Binding determinants of a minibinder against Marinobacter trigger factor

The site on trigger factor from an unclassified Marinobacter posed a mixed chemical problem: its helices presented leucine, isoleucine and phenylalanine side chains among charged and polar ones. A binder had to cover the hydrophobic surface while accommodating neighbors that need water or polar partners.

The target sequence, possibly one domain of the protein, was: MKVKLKDELTITERVAEAKAKAAEQAREIDHIELTQAEILKLAGELNFEPFLQGVSTNIIRKVFNNQKVEMNLLDLRVVYNPEE

The starting 70-residue minibinder was: SLEERRRFFSNLMRVAHLFLDEKLSEVESEKKREEIRKVAEEYLEDIKNEKDDDKQIFLFLEFQKFLRSQ

Predicted structure:
């Protein structure tokens, strides 16, 4: 039997894990910083779920233009800072 | 501006190719990878030829949805 671990967690799942870990410590997350690729992955995850708040095309345009964005997603302040 | 449009397009295509490469690296079957590549090329060509930024973003998101389903 060969086992190959296939999956990375989604950005949504990673945020949920971070929230749970903070709550175990009785702490609140101030914000999360995402890379360009990560915020675009999150946008896809949210925009394909009909009951979740999606990411507007204006925000996605700003990300592709290397502009800083701050927004509320998943009940958190999410920040993209250009130029890694 | 024209500079902004070039930057937008360059980043969008780069990220689209990055997501494709990541998906292909997850798939072990060469037959399945080739099937994904053929569909991906059609998406990428449609994205490349789209002139409207909003429609281009929509196509990018549809491409991402396709990759996630594979």
């Amino acid at each position: 039997m060969k086992v190959k671990l296939k999956d990375e967690l989604t950005i949504t799942e990673r945020v949920a894990e971070a929230k749970a870990k903070a709550a175990e410590q009785a702490r609140e997350i101030d914000h999360i910083e995402l890379t360009q690729a990560e915020i675009l992955k999150l946008a896809g995850e949210l925009n394909f779920e009909p009951f979740l708040q999606g990411v507007s095309t204006n925000i996605i345009r700003k990300v592709f233009n290397n502009q800083k964005v701050e927004m509320n997603l998943l009940d958190l302040r999410v920040v993209y800072n250009p130029e890694e | 501006s024209l500079e902004e449009r070039r930057r937008f397009f360059s980043n969008l295509m780069r990220v689209a190719h990055l997501f494709l490469d990541e998906k292909l690296s997850e798939v072990e079957s060469e037959k399945k990878r080739e099937e994904i590549r053929k569909v991906a090329e059609e998406y990428l060509e449609d994205i490349k030829n789209e002139k409207d930024d909003d429609k281009q973003i929509f196509l990018f998101l549809e491409f991402q949805k396709f990759l996630r389903s594979q």

All structures and binding outcomes were computed, not measured. Each round changed the working design, meaning the best design up to that point.

1. R14T shortened an arginine in binder helix 1 that hydrogen-bonded to target Gln36. Against the starting design, the computed outcome was strongly negative for binding. Thr14 made no lasting contact with the target, probably because threonine lacked the reach to replace that bond.

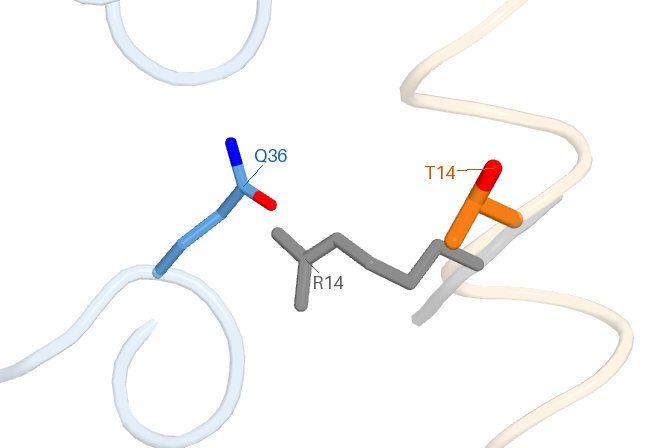
R14T beside target Gln36, with the old side chain in gray, the new one in orange and the target residue in blue. In every panel, a dashed line is a polar contact in that particular model; the text goes by what most predictions agree on, which may be fewer bonds.

2. E4Q neutralized a helix 1 glutamate that grazed target Asn65. For this variant, predicted binding deteriorated sharply. The binder could no longer be placed reliably on the target, an effect that so marginal a contact did not explain.

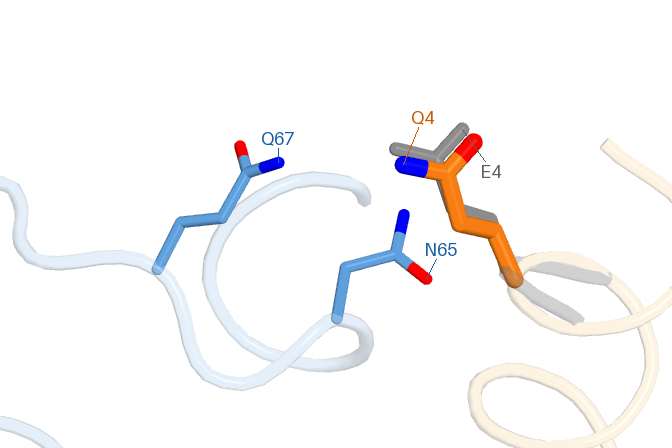
E4Q overlaid on the earlier pose, with target Asn65 and Gln67.

3. E28R, D54T, Q64N and K65E were combined. Binder loop residue Glu28 had formed a salt bridge with target Lys4. In helix 3, Asp54 had paired with target Arg61, Gln64 had hydrogen-bonded to the backbone of target Leu40, and Lys65 had rested on target Phe48. The prediction was a far worse binder. No dependable pose emerged, and although both salt bridges were plausibly forfeited, no single change could be blamed.

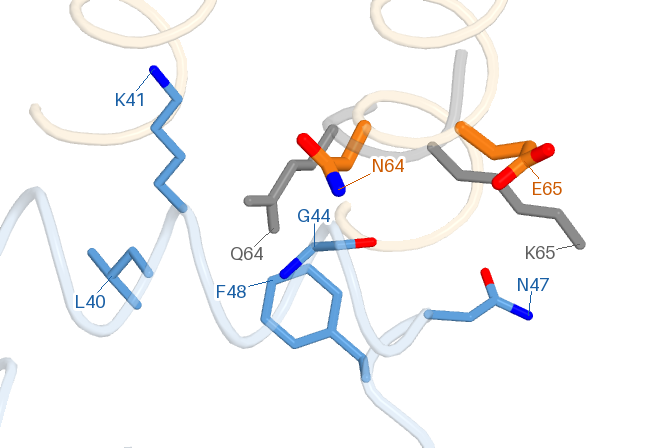
Q64N and K65E with target Leu40, Lys41, Gly44, Asn47 and Phe48.

4. E28Y replaced only the loop glutamate that paired with target Lys4. Binding was expected to decrease greatly relative to the working design. The pose was uncertain, but removing a negative charge beside that lysine may have contributed.

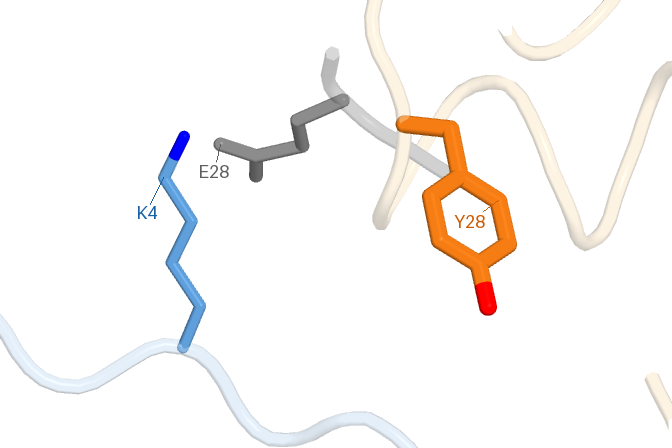
E28Y overlaid on the earlier pose, with target Lys4.

5. R14K, E22D, E28K and I57F altered the binder's partners for target Gln36, Lys41 and Lys4, respectively, and a helix 3 isoleucine lying against target Thr57, Ile60 and Arg61. The set was predicted to impair binding severely. The new contacts were unresolved, and shorter reach, reversed charge and added bulk all remained possible causes.

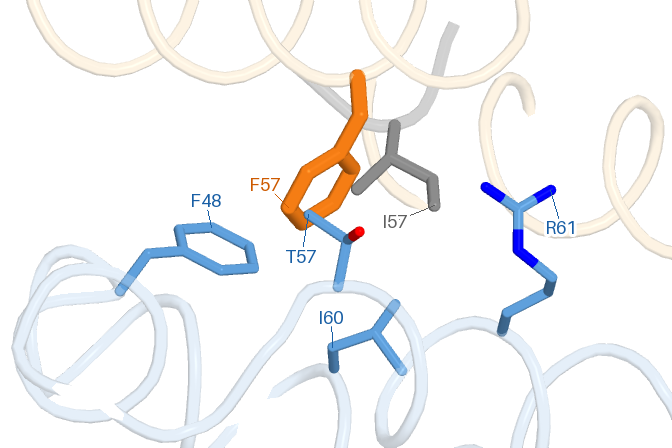
I57F with target Phe48, Thr57, Ile60 and Arg61.

6. F60Q put an amide in place of a helix 3 ring that packed against target Phe64. The computed verdict on binding was highly unfavorable. No reliable complex was obtained, possibly because polar glutamine was a poor cover for the target's aromatic ring.

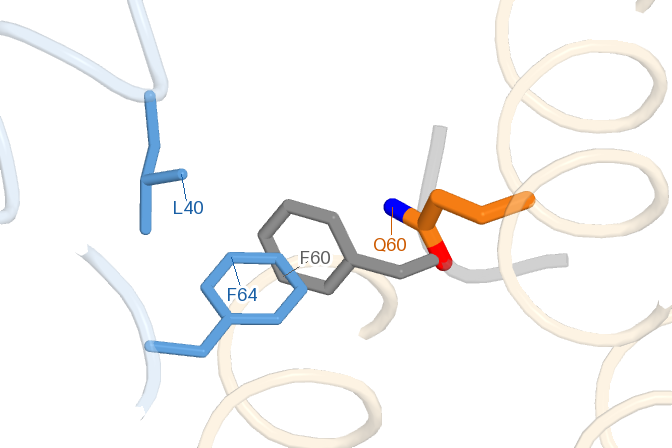
F60Q with target Leu40 and Phe64.

7. F19L replaced a helix 1 phenylalanine that lay across target Leu40 and Lys41. Against the working design, the computed outcome was strongly negative. The binder's placement became doubtful, suggesting that hydrophobicity alone could not substitute for the broad face of the ring.

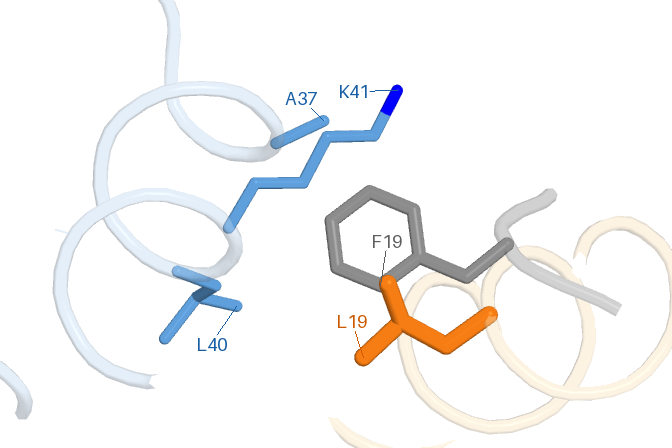
F19L with target Ala37, Leu40 and Lys41.

8. E26R reversed the charge of a helix 1 glutamate close to target Asp7. For this variant, predicted binding improved, and it became the working design. Arg26 only brushed target Glu8, so the gain probably came from relieving repulsion near this acidic target loop more than from any specific new bond.

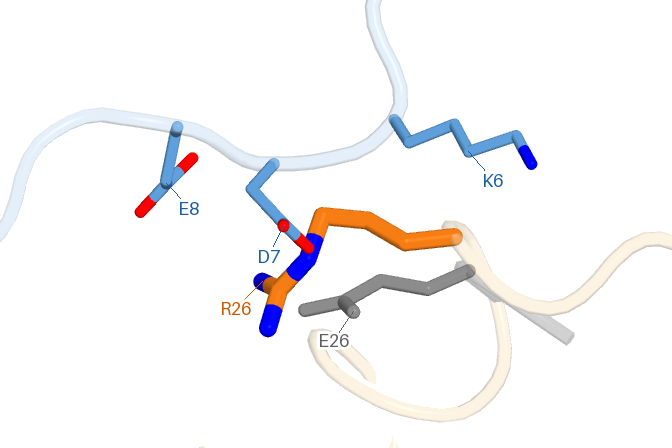
E26R with target Lys6, Asp7 and Glu8.

9. F19Y, R26N, L61W and K65F were made together. In binder helix 1, Phe19 had touched target Ala37 and Lys41, and Arg26 had grazed target Glu8. In helix 3, Leu61 had met target Phe48 and Ile60, and Lys65 target Phe48. The result was a much worse binder by prediction, with no credible pose. The larger rings may have crowded the interface, but their effects were not separated from the loss of arginine.

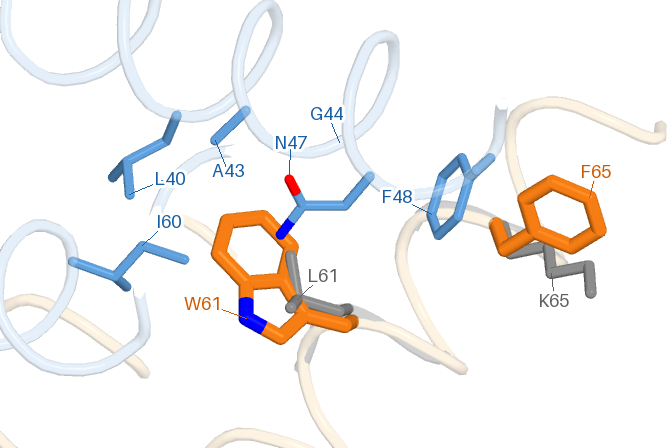
L61W and K65F overlaid on the earlier pose, with target residues including Asn47, Phe48 and Ile60.

10. L12A trimmed a helix 1 leucine in contact with target Phe64. Binding was expected to decrease relative to the working design. Ala12 still touched that ring, but the pose shifted. Binder Phe60 and Leu61 gained contacts with target Ile60 and Asn47, while binder Arg7 left target Asn65 and Asn66, and binder Phe8 left target Arg61. The gains apparently did not offset the losses.

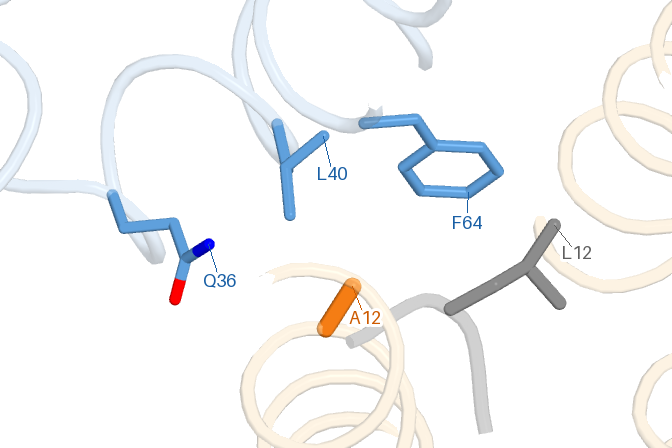
L12A with target Gln36, Leu40 and Phe64.

11. D54K reversed the charge of the helix 3 aspartate that touched target Thr57 and paired with target Arg61. It was predicted to impair binding greatly. Lys54 found no stable partner, and the binder moved, losing contacts made by its Arg7 and Phe8. Replacing attraction to target Arg61 with repulsion was the likely cause.

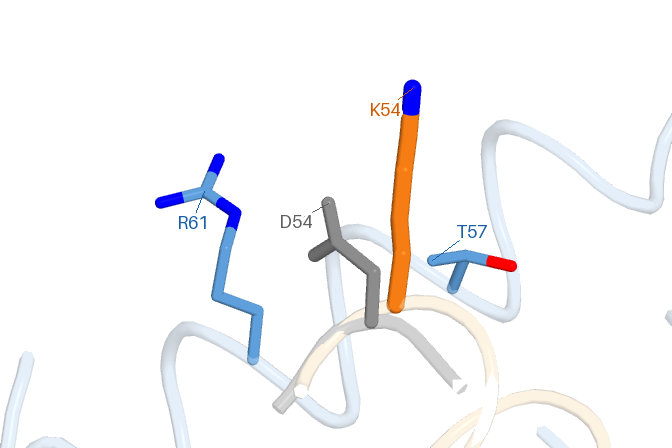
D54K with target Thr57 and Arg61.

12. F8M, L18I, D54H and Q64L spanned both contacting helices. Binder Phe8 had leaned on target Arg61 and Phe64, and binder Leu18 had skimmed target Ala37. Binder Asp54 and Gln64 had bonded to target Arg61 and the Leu40 backbone, respectively. The computed verdict was strongly unfavorable. The pose was undetermined; loss of both polar bonds was a plausible reason, though neither was isolated here.

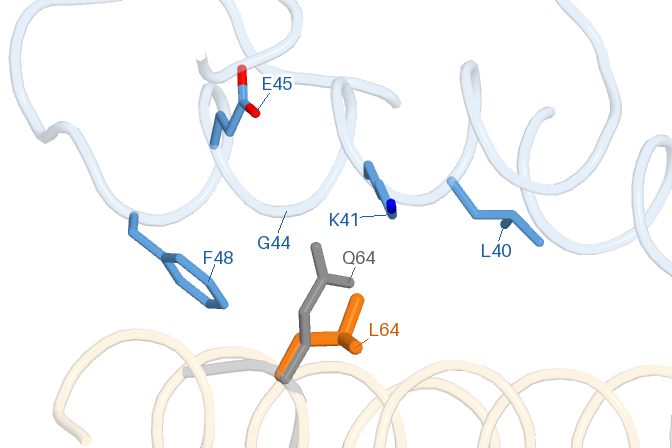
Q64L overlaid on the earlier pose, with target residues including Leu40, Lys41 and Gly44.

13. E3A, L18K, K48E and Q64D redistributed the binder's charge. Its Glu3 in helix 1 and Lys48 in helix 2 had lacked persistent contacts, Leu18 had grazed target Ala37, and Gln64 had bonded to the target's Leu40 backbone. The computed outcome was very negative for binding, and no trustworthy pose resulted. One possible factor was that aspartate is shorter than glutamine and, when charged, cannot donate a hydrogen bond.

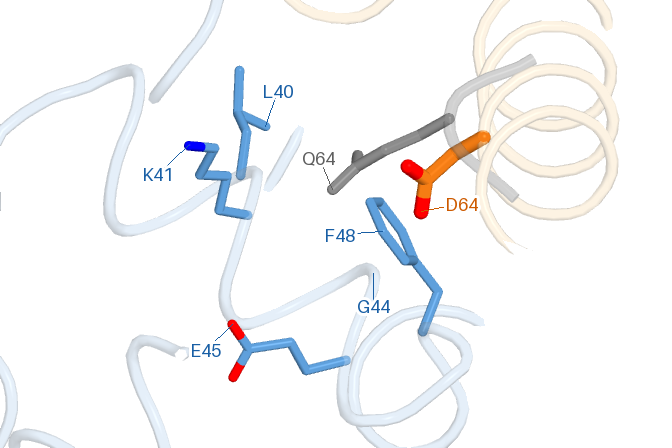
Q64D with target residues including Leu40, Gly44 and Glu45.

14. N11Y enlarged a helix 1 asparagine that touched target Phe64 and hydrogen-bonded both to that residue's backbone and to target Asn66. For this variant, modelled binding deteriorated severely. Its contacts could not be assigned, but tyrosine was probably too large to reproduce the compact amide's bonding geometry.

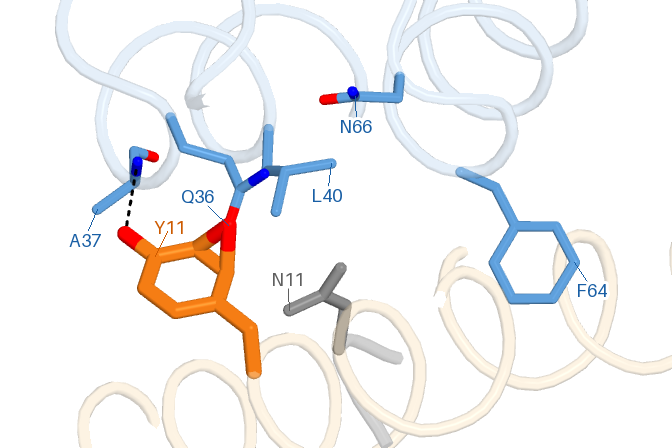
N11Y with target residues including Gln36, Phe64 and Asn66.

15. L2E, F9N and S25A in helix 1, with D46A in helix 2, replaced residues that had no sustained contact with the target. The prediction was a better binder, and all four entered the working design. The new residues also stayed off the interface. Elsewhere, binder Leu61 gained target Ala43 and Asn47, and binder Arg68 gained target Glu45. Binder Arg7 lost target Asn65 and Asn66, and binder Asn11 stopped packing against target Phe64. The benefit was presumably indirect and could not be assigned to one change.

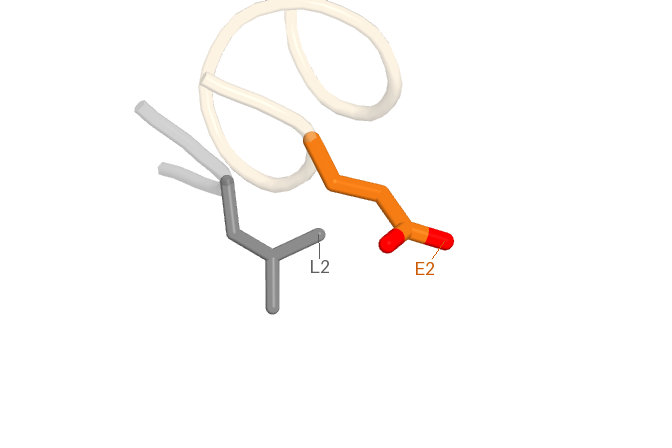
L2E, with no target residue near enough to be drawn.

16. D53F replaced a helix 3 aspartate that formed a salt bridge with target Arg61. Binding was expected to fall far below that of the working design. Phe53 settled against target Lys41 in a shifted pose, and binder Asp54 lost its own bridge to target Arg61. The new ring may have drawn the binder into a less complementary position.

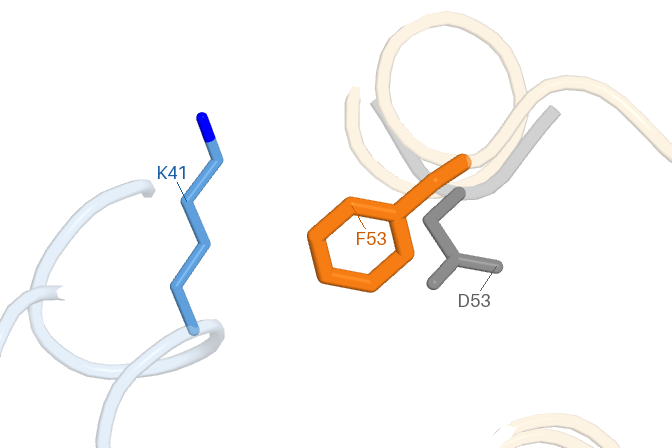
D53F with target Lys41, the earlier binder overlaid on the new pose.

17. L12A again shortened the leucine against target Phe64, now alongside the changes from round 15. It was predicted to improve binding and was carried forward. Ala12 kept its contact, and binder Arg7, Phe8 and Asn11 gained packing against target Asn66, Asn65 and Phe64, respectively. Losses included the bridge from binder Asp53 to target Arg61. The smaller side chain may have let helix 1 seat better in this background; the contrast with round 10 suggested that its value depended on the rest of the binder.

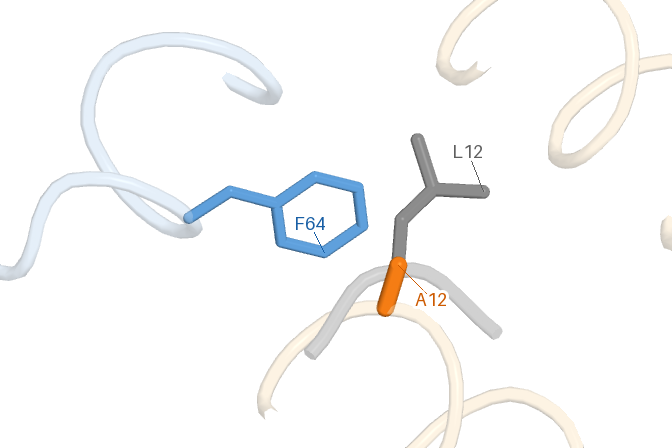
L12A with target Phe64.

18. R7E, F8L, F19I and Q64E were combined. Binder Arg7 had touched target Asn66, and its neighbor Phe8 target Arg61, Phe64 and Asn65. Binder Phe19 had covered target Ala37, Leu40 and Lys41, and binder Gln64 had bonded to the target's Leu40 backbone. The computed verdict was highly unfavorable. Leu8 retained only target Phe64, Ile19 and Glu64 made merely glancing contacts, and binder Asn11 lost its bond to target Asn66. Thinner packing and lost hydrogen bonds probably both contributed.

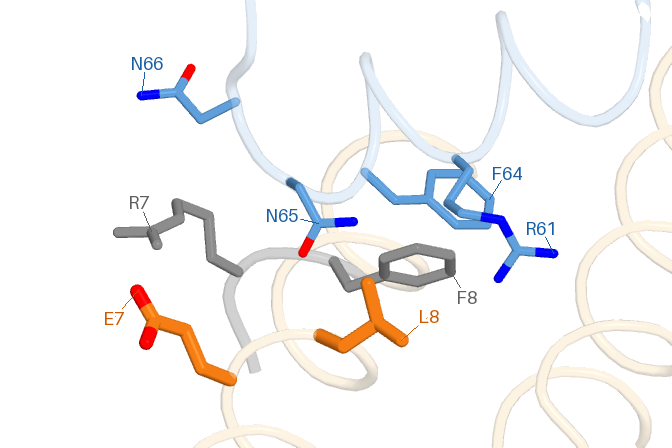
F8L and R7E with target Arg61, Phe64, Asn65 and Asn66.

19. F60L replaced the helix 3 ring that now touched target Leu40 and Phe64. It was predicted to impair binding greatly. Leu60 reached only target Phe64, and although binder Asn11 and Val15 gained contacts, binder Phe8, Ile57 and Leu61 lost some. Together with round 6, this suggested that the position needed a side chain both large and hydrophobic.

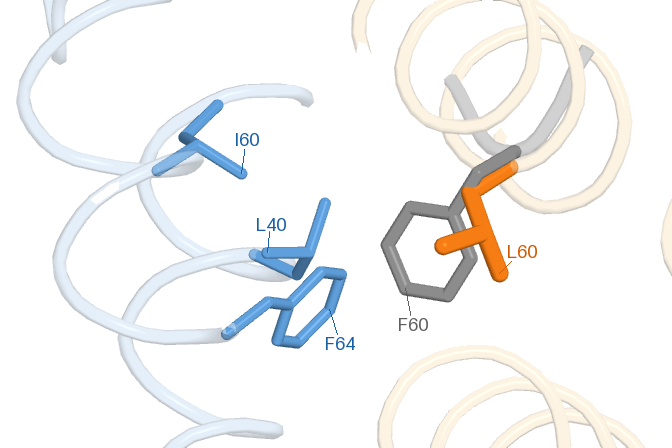
F60L with target Leu40, Ile60 and Phe64.

The best design came from round 17 and carried L2E, F9N, L12A, S25A, E26R and D46A. It was predicted to bind far better than the start, with a confidently modelled interface.

Its sequence was: SEEERRRFNSNAMRVAHLFLDEKLARVESEKKREEIRKVAEEYLEAIKNEKDDDKQIFLFLEFQKFLRSQ

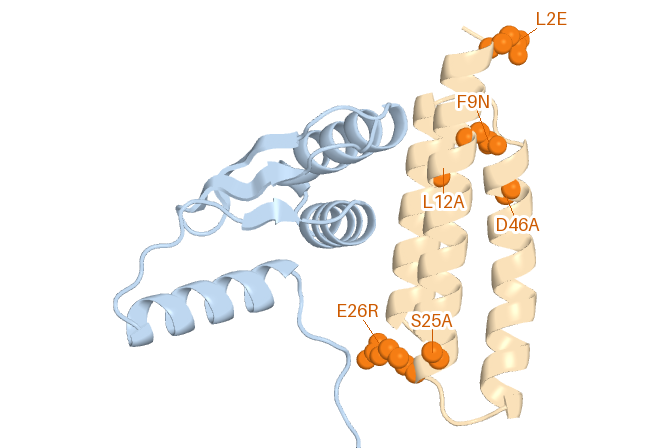
The final complex, with the target in pale blue, the binder in pale orange and side chains that differ from the start as orange spheres.

Overall, the predictions favored a binder that covered target Leu40 and Phe64 with phenylalanines at positions 19 and 60, supported by its Phe8, Val15, Ile57 and Leu61. Around this core, they favored binder Asn11 for the target's Phe64 backbone and Asn66, a long donor such as Arg14 for target Gln36, and an acid at 54 for target Arg61. Arginine was preferred to glutamate at 26, beside the target's acidic loop. Binder Glu22 and Gln64 bonded to target Lys41 and the Leu40 backbone, but neither was changed alone, and alanine at 12 was favored only after changes outside the interface. The predictions argued against shrinking the rings at binder positions 19 and 60, adding aromatic bulk at 11, 28 or 53, neutralizing Glu4, and placing like charges opposite each other.